# Refining a nanobody against a thioredoxin family protein

A tyrosine juts from the last helix of this *Priestia megaterium* thioredoxin family protein, with a run of aspartates on one side and a β-strand on the other. This surface is the target for a nanobody binder.

Target sequence: MINITVFTQNNCRNCAPVKLYLNDITPTLENVEFKYVNLDEVLPEVKESYKAKHRLMAAPTILFFRNEHEMARTSGITAIDDFLDCLEYARNAK

Starting nanobody: QVQLQESGGGLVQPGGSLRLSCAASGTPFPVSRMGWYRQAPGKERELVASIRYRRPPEYAESVEGRFTISRDNVKNTLYLQMNSLKPEDTAMYYCRDDNYGSWGQGTQVTVSS

This is the structural model for those sequences.
């Protein structure tokens, strides 16, 4: 099981294209669970906690967890190109 | 915490060679989108070479055929082999992990007669 958290924000040029891509491929993926978090839809202290805990530097940011351990990440528009590679790595890495 | 440390810079004559190293820790190094960047005095920082998981490397036109990016996934180390160095290659060279937005401190390369 790979847990995937997708951080987005309002006024984010790359968030919509990335979410459309993810929605398109999600039905083809096995043993994954998605969580979407818009940083502008949570309390300000929660937003800052997420940014500090995960060192969120760009939007969107996609984190890949196995057993609550961050295995990989990708961000921005290059996430479309890198997503499947990150997922494969997260499944197979020690 | 992501940490990147460059080494291998120095002074070399035109036509010479140098090999830069970047030791990485705190990243899933094999899947990281990594790159070498450089910044000459008074200029903007520019991408020199980029490497991705299981993809061919990419190079700036100005260095293609002379520079080679590679990595050792056992040592978590990124390399830049620089051959046929020219004075215009003089710059501070930086290692970057694009997935984390992290930079090294840089290593100076000076090509001068």
């Amino acid at each position: 099981m790979i847990n995937i958290t997708v951080f987005t924000q309002n006024n984010c040029r790359n968030c919509a294209p990335v979410k459309l891509y993810l929605n398109d491929i999600t039905p083809t993926l096995e043993n994954v669970e998605f969580k979407y978090v818009n940083l502008d839809e949570v309390l300000p202290e929660v937003k800052e906690s997420y940014k500090a805990k995960h060192r969120l530097m760009a939007a969107p940011t996609i984190l890949f967890f196995r057993n609550e351990h961050e295995m990989a990440r990708t961000s921005g528009i290059t996430a479309i190109d890198d997503f499947l590679d990150c997922l494969e790595y997260a499944r197979n890495a020690k | 915490q992501v940490q990147l440390q460059e080494s291998g810079g120095g002074l070399v004559q035109p036509g010479g060679s140098l090999r830069l190293s970047c030791a990485a820790s705190g990243t899933p190094f094999p899947v990281s989108r990594m790159g070498w960047y450089r910044q000459a005095p008074g200029k903007e920082r520019e991408l020199v070479a980029s490497i991705r998981y299981r993809r061919p490397p990419e190079y700036a036109e100005s260095v293609e055929g002379r520079f080679t990016i590679s990595r050792d996934n056992v040592k978590n180390t990124l390399y830049l082999q620089m051959n046929s160095l020219k004075p215009e290659d003089t710059a501070m060279y930086y290692c970057r992990d694009d997935n984390y937005g992290s930079w090294g401190q840089g290593t100076q390369v000076t090509v001068s007669s």

All structures here are computer models, and all binding outcomes are predictions drawn from them. Numbering runs sequentially along each chain, not by an antibody scheme. Initially, the binder's CDR1 loop lies near target Y89, CDR2 faces the aspartates, and CDR3 meets the strand at target R73. Each variant mutates the running best binder and is compared with it.

## Variant 1: V31A, N99D

Binder V31 rests on target C86 and Y89, while N99 hydrogen-bonds to the target R73 backbone. Under this variant, the predicted interaction is strongly disfavoured. No reliable pose emerges, and either the smaller side chain or the added charge could be responsible.

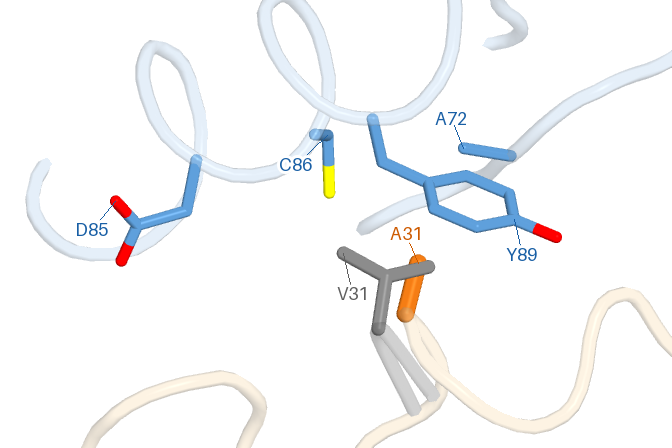
V31A near target C86 and Y89, with the old side chain gray, the new one orange and the target blue. Each close-up shows one of several predicted models, with close polar atoms joined by dashes; some don't hold up in repeat predictions, and the text doesn't count them.

## Variant 2: D98E, N99G

Binder D98 grazes target S75, and N99 holds R73. Introduced together, the mutations improve predicted affinity, giving a new running best. E98 still only grazes S75, but the G99 backbone hydrogen-bonds to it. Glycine's flexibility may help CDR3 settle against the strand.

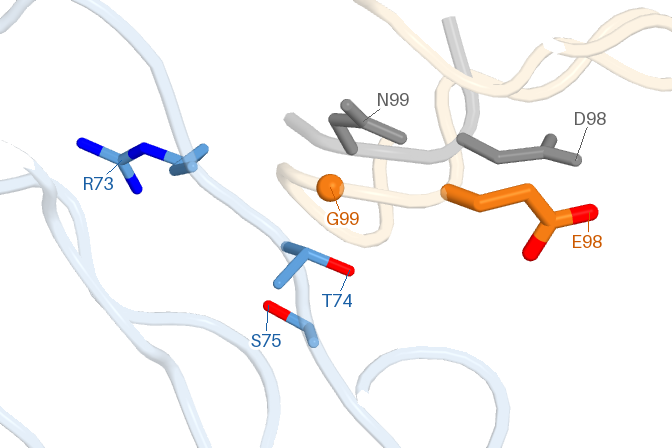
N99G and D98E beside target R73, T74 and S75.

## Variant 3: V31A, E98D

Binder V31 now touches target A72, C86 and Y89; E98 brushes S75. The modelled complex stays about as strong, and the running best stands. A31 keeps C86 and Y89, and binder F29 gains target E70, M71 and A72. D98 hydrogen-bonds to target S75 and T78, but its proximity to negative D82 and the loss of G99's bond may offset these gains.

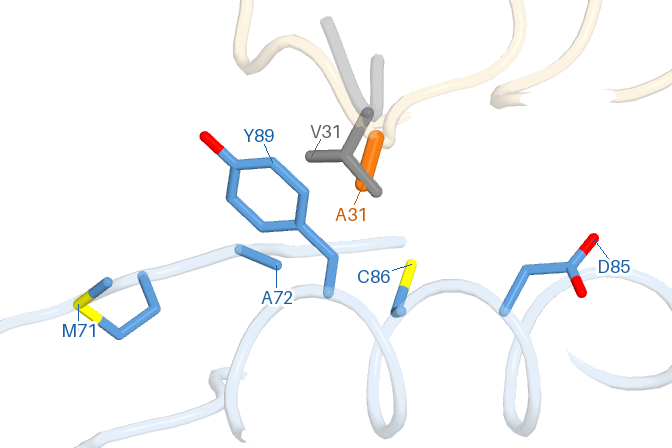
V31A among target A72, C86 and Y89.

## Variant 4: Y53H, Y100Q

Binder Y53 lies against target D85 and Y89, and Y100 against R73. With these replacements, predicted interaction is heavily disfavoured, and no dependable pose forms. Both remove a broad tyrosine ring, so lost packing is a plausible cause.

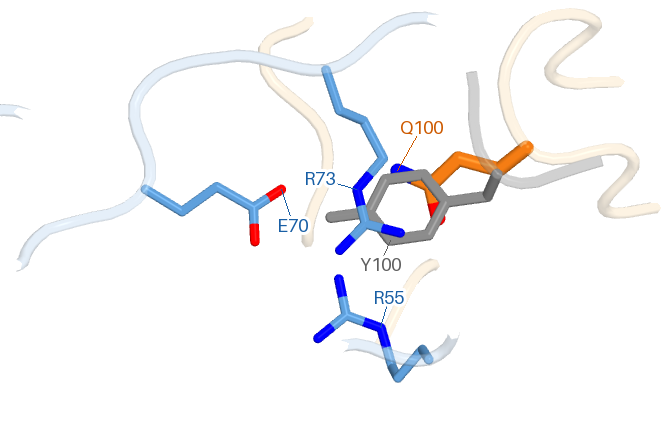
Y100Q near target R55, E70 and R73.

## Variant 5: V31E, G99N

Binder V31 sits against target A72, C86 and Y89, and G99 bonds to S75. The pair severely compromises predicted affinity, leaving the pose uncertain. Asparagine is accommodated at 99 in the starting design, so suspicion falls on glutamate, a charge in a largely nonpolar patch.

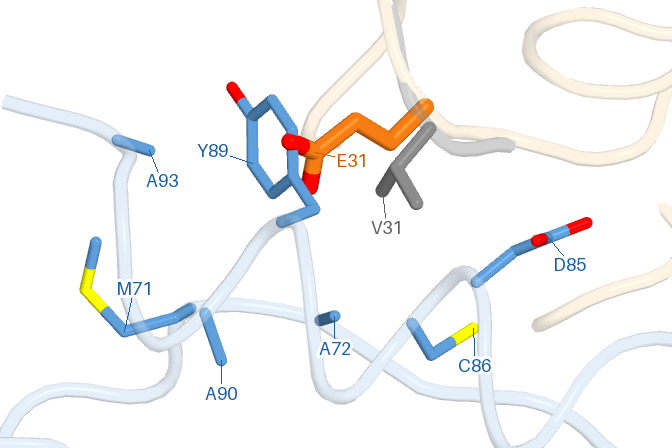
V31E near target A72, C86 and Y89, with the variant overlaid on the earlier pose.

## Variant 6: Y53H, G99D

Binder Y53 contacts target D85 and Y89; G99 bonds to S75. After both mutations, the modelled complex holds about as before, and the running best stays. H53 keeps only D85, D99 leans on target R73, and binder R33 loses its salt bridge to D82. Binder P28 gains target A72 and Y89, perhaps compensating. The tolerance of histidine points to Y100Q as variant 4's likelier problem.

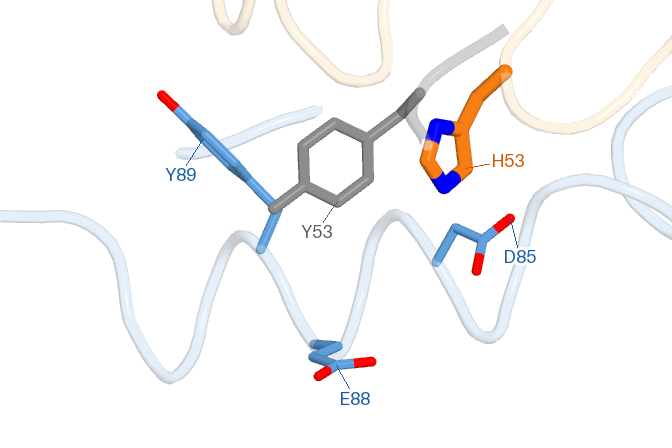
Y53H beside target D85, E88 and Y89.

## Variant 7: R52N, Y53H, E98Q

Binder R52 forms salt bridges with target D82 and D85, Y53 touches D85 and Y89, and E98 skims S75. Under this variant, predicted interaction is disfavoured. The pose shifts: N52 and H53 hydrogen-bond to the aspartates, Q98 has no lasting contact, and binder R54 and R55 lose their salt bridges. Neutral asparagine probably anchors this acidic helix less well than arginine.

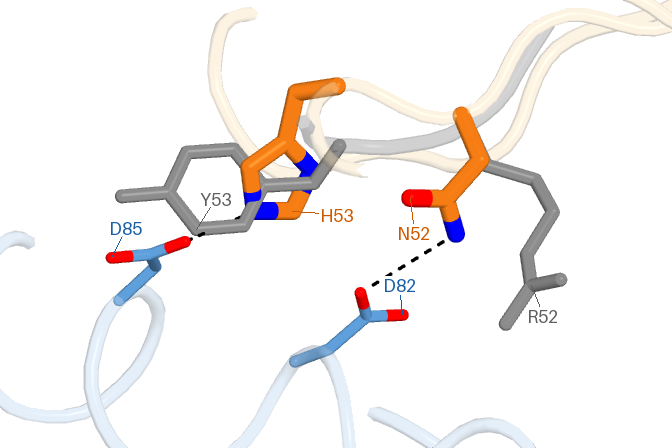
Y53H and R52N near target D82 and D85, with the old binder overlaid on the new pose.

## Variant 8: V31M, Y53H

Binder V31 and Y53 both touch target Y89. Together, these mutations sharply lower predicted affinity, and no credible pose results. Since H53 is tolerated in variant 6, methionine may be too long for the space beside target A72 and C86.

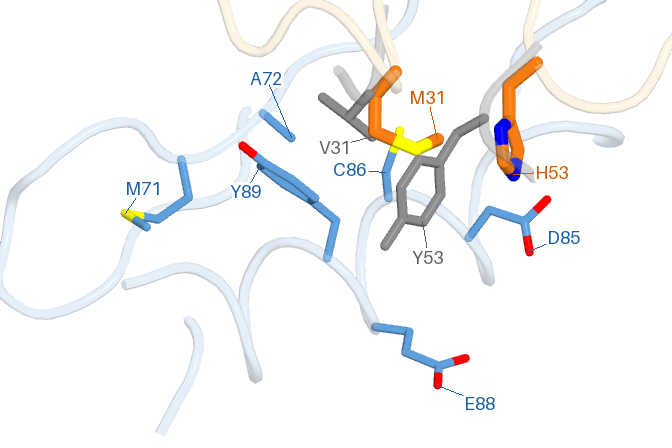
V31M and Y53H around target C86 and Y89.

## Variant 9: G26F, V31A, E98D

Binder G26 makes no lasting contact, V31 touches target A72, C86 and Y89, and E98 brushes S75. Owing to these mutations, the modelled complex strengthens greatly and becomes the running best. As in variant 3, binder F29 reaches the strand and D98 bonds to target S75 and T78. Only G26F separates the two variants, yet F26 has no persistent contact either. It may act by shaping CDR1, but the contacts do not explain the gain.

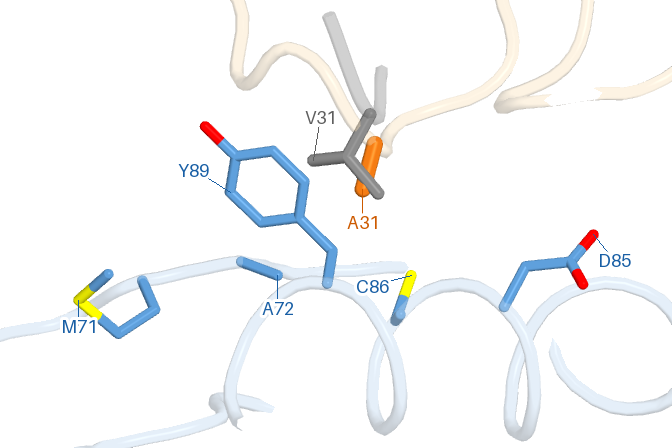
V31A beside target A72, C86 and Y89.

## Variant 10: P30S, R33P, Y53R

Binder P30 and Y53 rest on target Y89, while R33 pairs with D82. Here predicted interaction is strongly disfavoured, with no trustworthy pose. The mutations remove a salt bridge and alter the packing around Y89, and proline may also distort the binder's backbone.

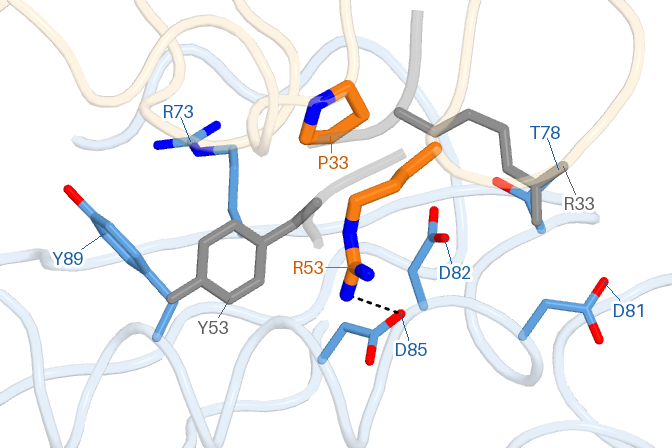
R33P and Y53R near target D82, D85 and Y89.

## Variant 11: R33K, D98E, G99R

Binder R33 pairs with target D82, D98 bonds to S75 and T78, and G99 skims R73 through S75. The trio badly compromises predicted affinity, and the pose is unresolved. Glutamate has already worked at 98, so likelier causes are lysine's shorter reach or a bulky positive R99 beside target R73.

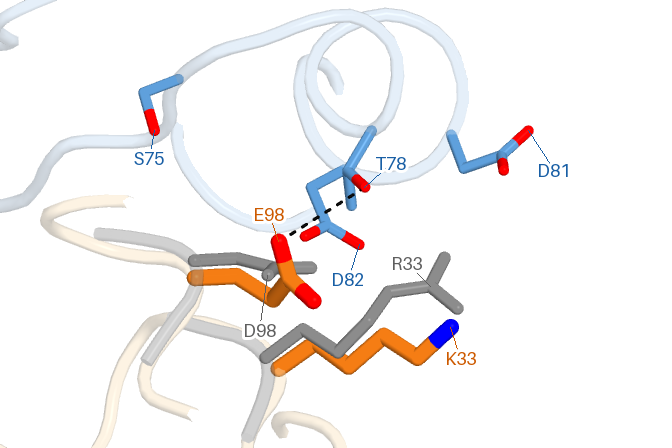
D98E and R33K near target S75, T78 and D82.

## Variant 12: S32L, R52K, Y53F

Binder S32 hydrogen-bonds to the target R73 backbone, R52 pairs with D82, and Y53 touches Y89. With these changes, the modelled complex weakens. K52 bridges to D82 and D85, and F53 keeps Y89. L32, however, trades the hydrogen bond for packing on C86 and Y89, and binder F29 loses target M71 and R73, suggesting that leucine unsettles CDR1.

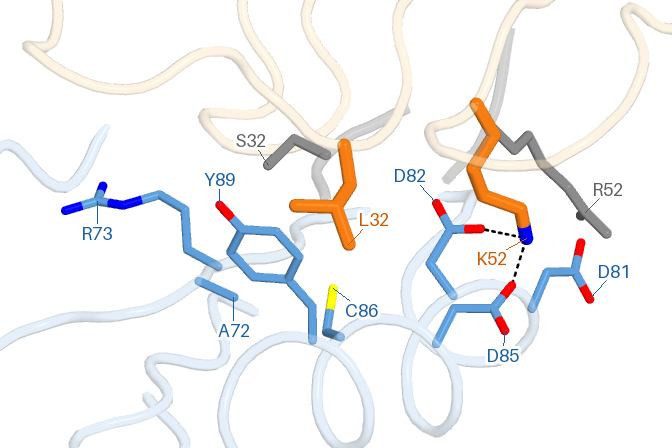
R52K and S32L among target R73, D82, C86 and Y89.

## Variant 13: F29N, Y100L

Binder F29 covers target E70 through R73, and Y100 lies against target R55 and R73. Under this variant, predicted interaction is heavily disfavoured, without a convincing pose. The smaller replacements probably cannot cover the surface these aromatic rings do.

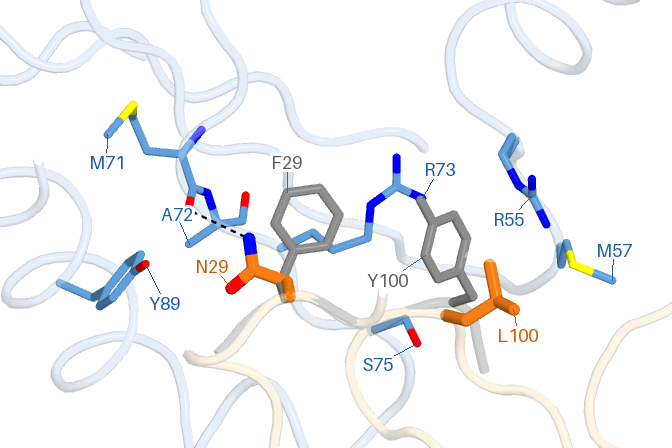
F29N and Y100L near target R55, M71 and R73.

## Variant 14: S32T, R55K

Binder S32 bonds to the target R73 backbone, and binder R55 pairs with target D85. These conservative mutations reduce predicted affinity. K55 keeps the salt bridge, whereas T32 only brushes R73. Threonine's extra methyl group may spoil the hydrogen-bond geometry.

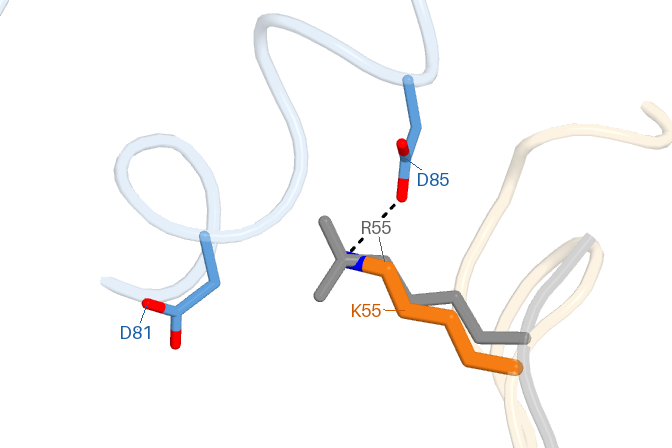
R55K near target D81 and D85.

## Variant 15: S32Y, Y100I

Binder S32 and Y100 both contact target R73, and Y100 also meets target R55. Owing to this pair, the modelled complex weakens drastically and has no settled pose. Tyrosine is probably too large at 32, and isoleucine offers the arginines no flat ring.

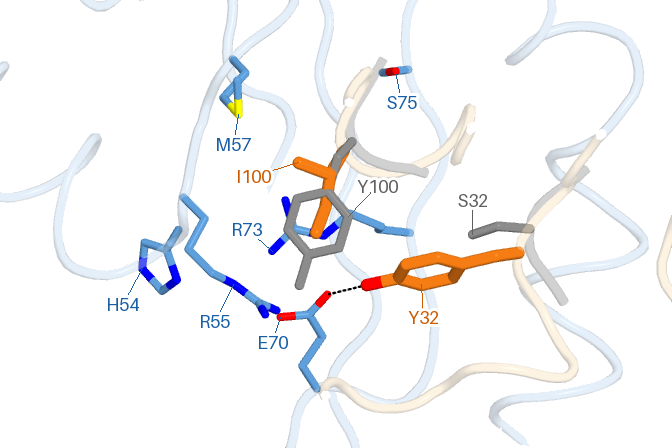
Y100I and S32Y near target R55, E70 and R73.

## Variant 16: F29V, S32F

Binder F29 spans target E70 through R73, where S32 bonds to the backbone. Predicted interaction is strongly disfavoured. V29 reaches only E70, while F32 lies on the target helix from D82 to Y89. Binder P30 and A31 lose their contacts there, apparently displaced by the new ring.

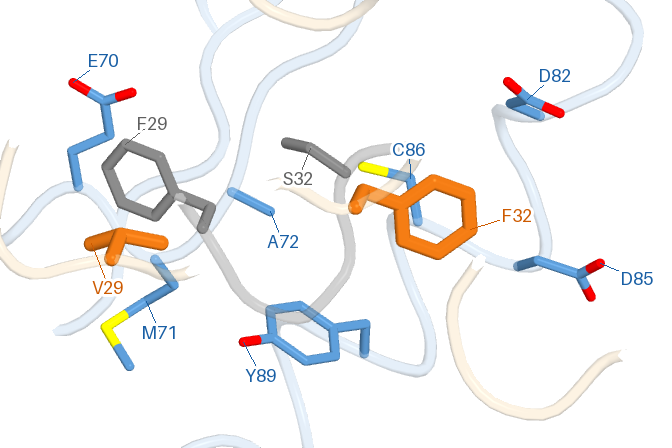
F29V and S32F near target E70, C86 and Y89, with the old binder overlaid on the new pose.

## Variant 17: D98E, S102A

Binder D98 bonds to target S75 and T78 but lies near negative D82; S102 grazes M57. Introduced together, the mutations improve predicted affinity and become the running best. E98 keeps the bonds, packs against T78 and no longer crowds D82. A102 still grazes target M57, which binder Y100 now contacts. Reduced repulsion may help, although neither mutation is tested alone.

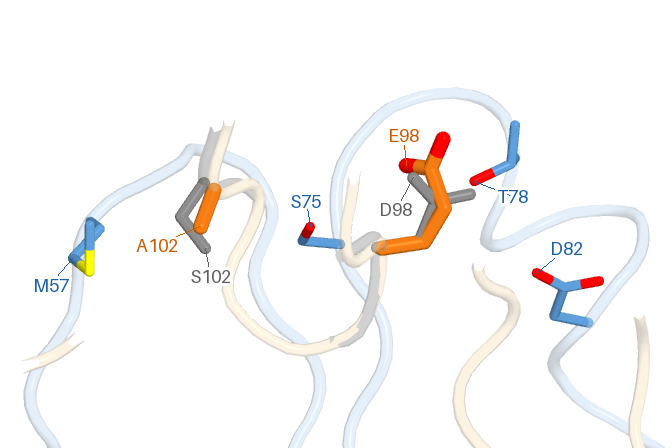
D98E and S102A near target M57, S75, T78 and D82.

## Variant 18: A31V, Y53W, Y100D

Binder A31 touches target C86 and Y89, Y53 touches Y89, and Y100 contacts target R55, M57 and R73. Owing to these mutations, the modelled complex weakens greatly. V31 and W53 touch more of the helix, and D100 forms a salt bridge with target R55. However, M57 slips from position 100, and binder S32 and E98 lose their bonds to target R73 and T78. The added contacts seem a poor exchange.

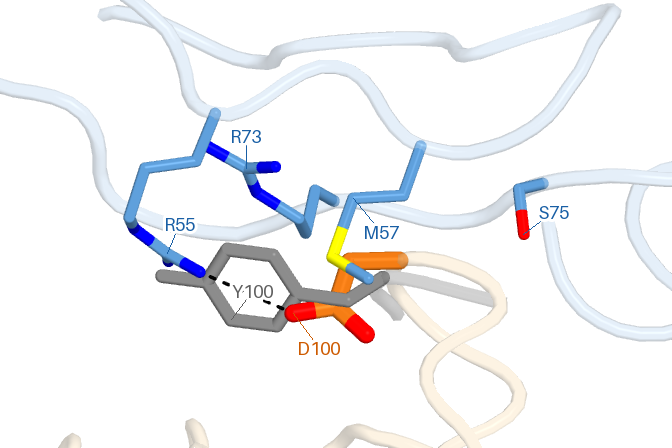
Y100D among target R55, M57 and R73.

## The final design

Variant 17 is the best overall, with a confidently modelled interface and far better predicted binding than the start. It carries G26F, V31A, D98E, N99G and S102A.

Final nanobody: QVQLQESGGGLVQPGGSLRLSCAASFTPFPASRMGWYRQAPGKERELVASIRYRRPPEYAESVEGRFTISRDNVKNTLYLQMNSLKPEDTAMYYCRDEGYGAWGQGTQVTVSS

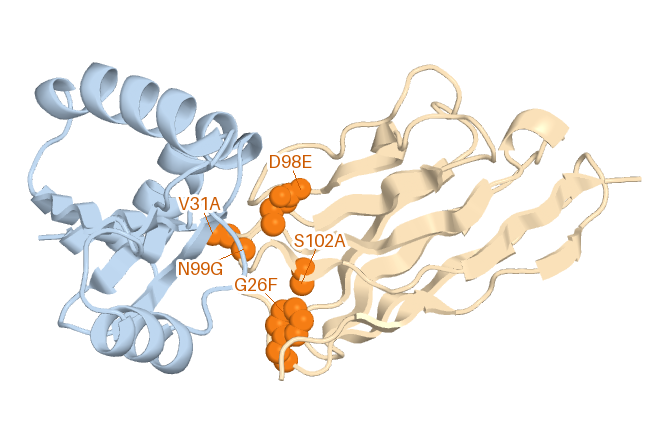
The final complex, with the target pale blue, the binder pale orange and the changed side chains as orange spheres.

## What this target wants

The predictions favour a close-fitting CDR1: aromatic F29 on the target strand, P30 and small A31 against target Y89, and serine at 32 bonding to the target R73 backbone. Binder F26 helps, apparently indirectly.

Along the acidic helix, they favour binder arginines at 33, 52 and 55 opposite target D82 and D85, with a ring at 53 beside Y89. In CDR3, they favour E98 bonding to target S75 and T78, flexible G99, and Y100 against target R55, M57 and R73.

The changes to avoid are long or charged residues at binder position 31, anything larger than serine at 32, loss of positive charge facing the aspartates, and removal of the rings at 29 or 100. Because these mutations come in combinations, their individual costs remain inferences.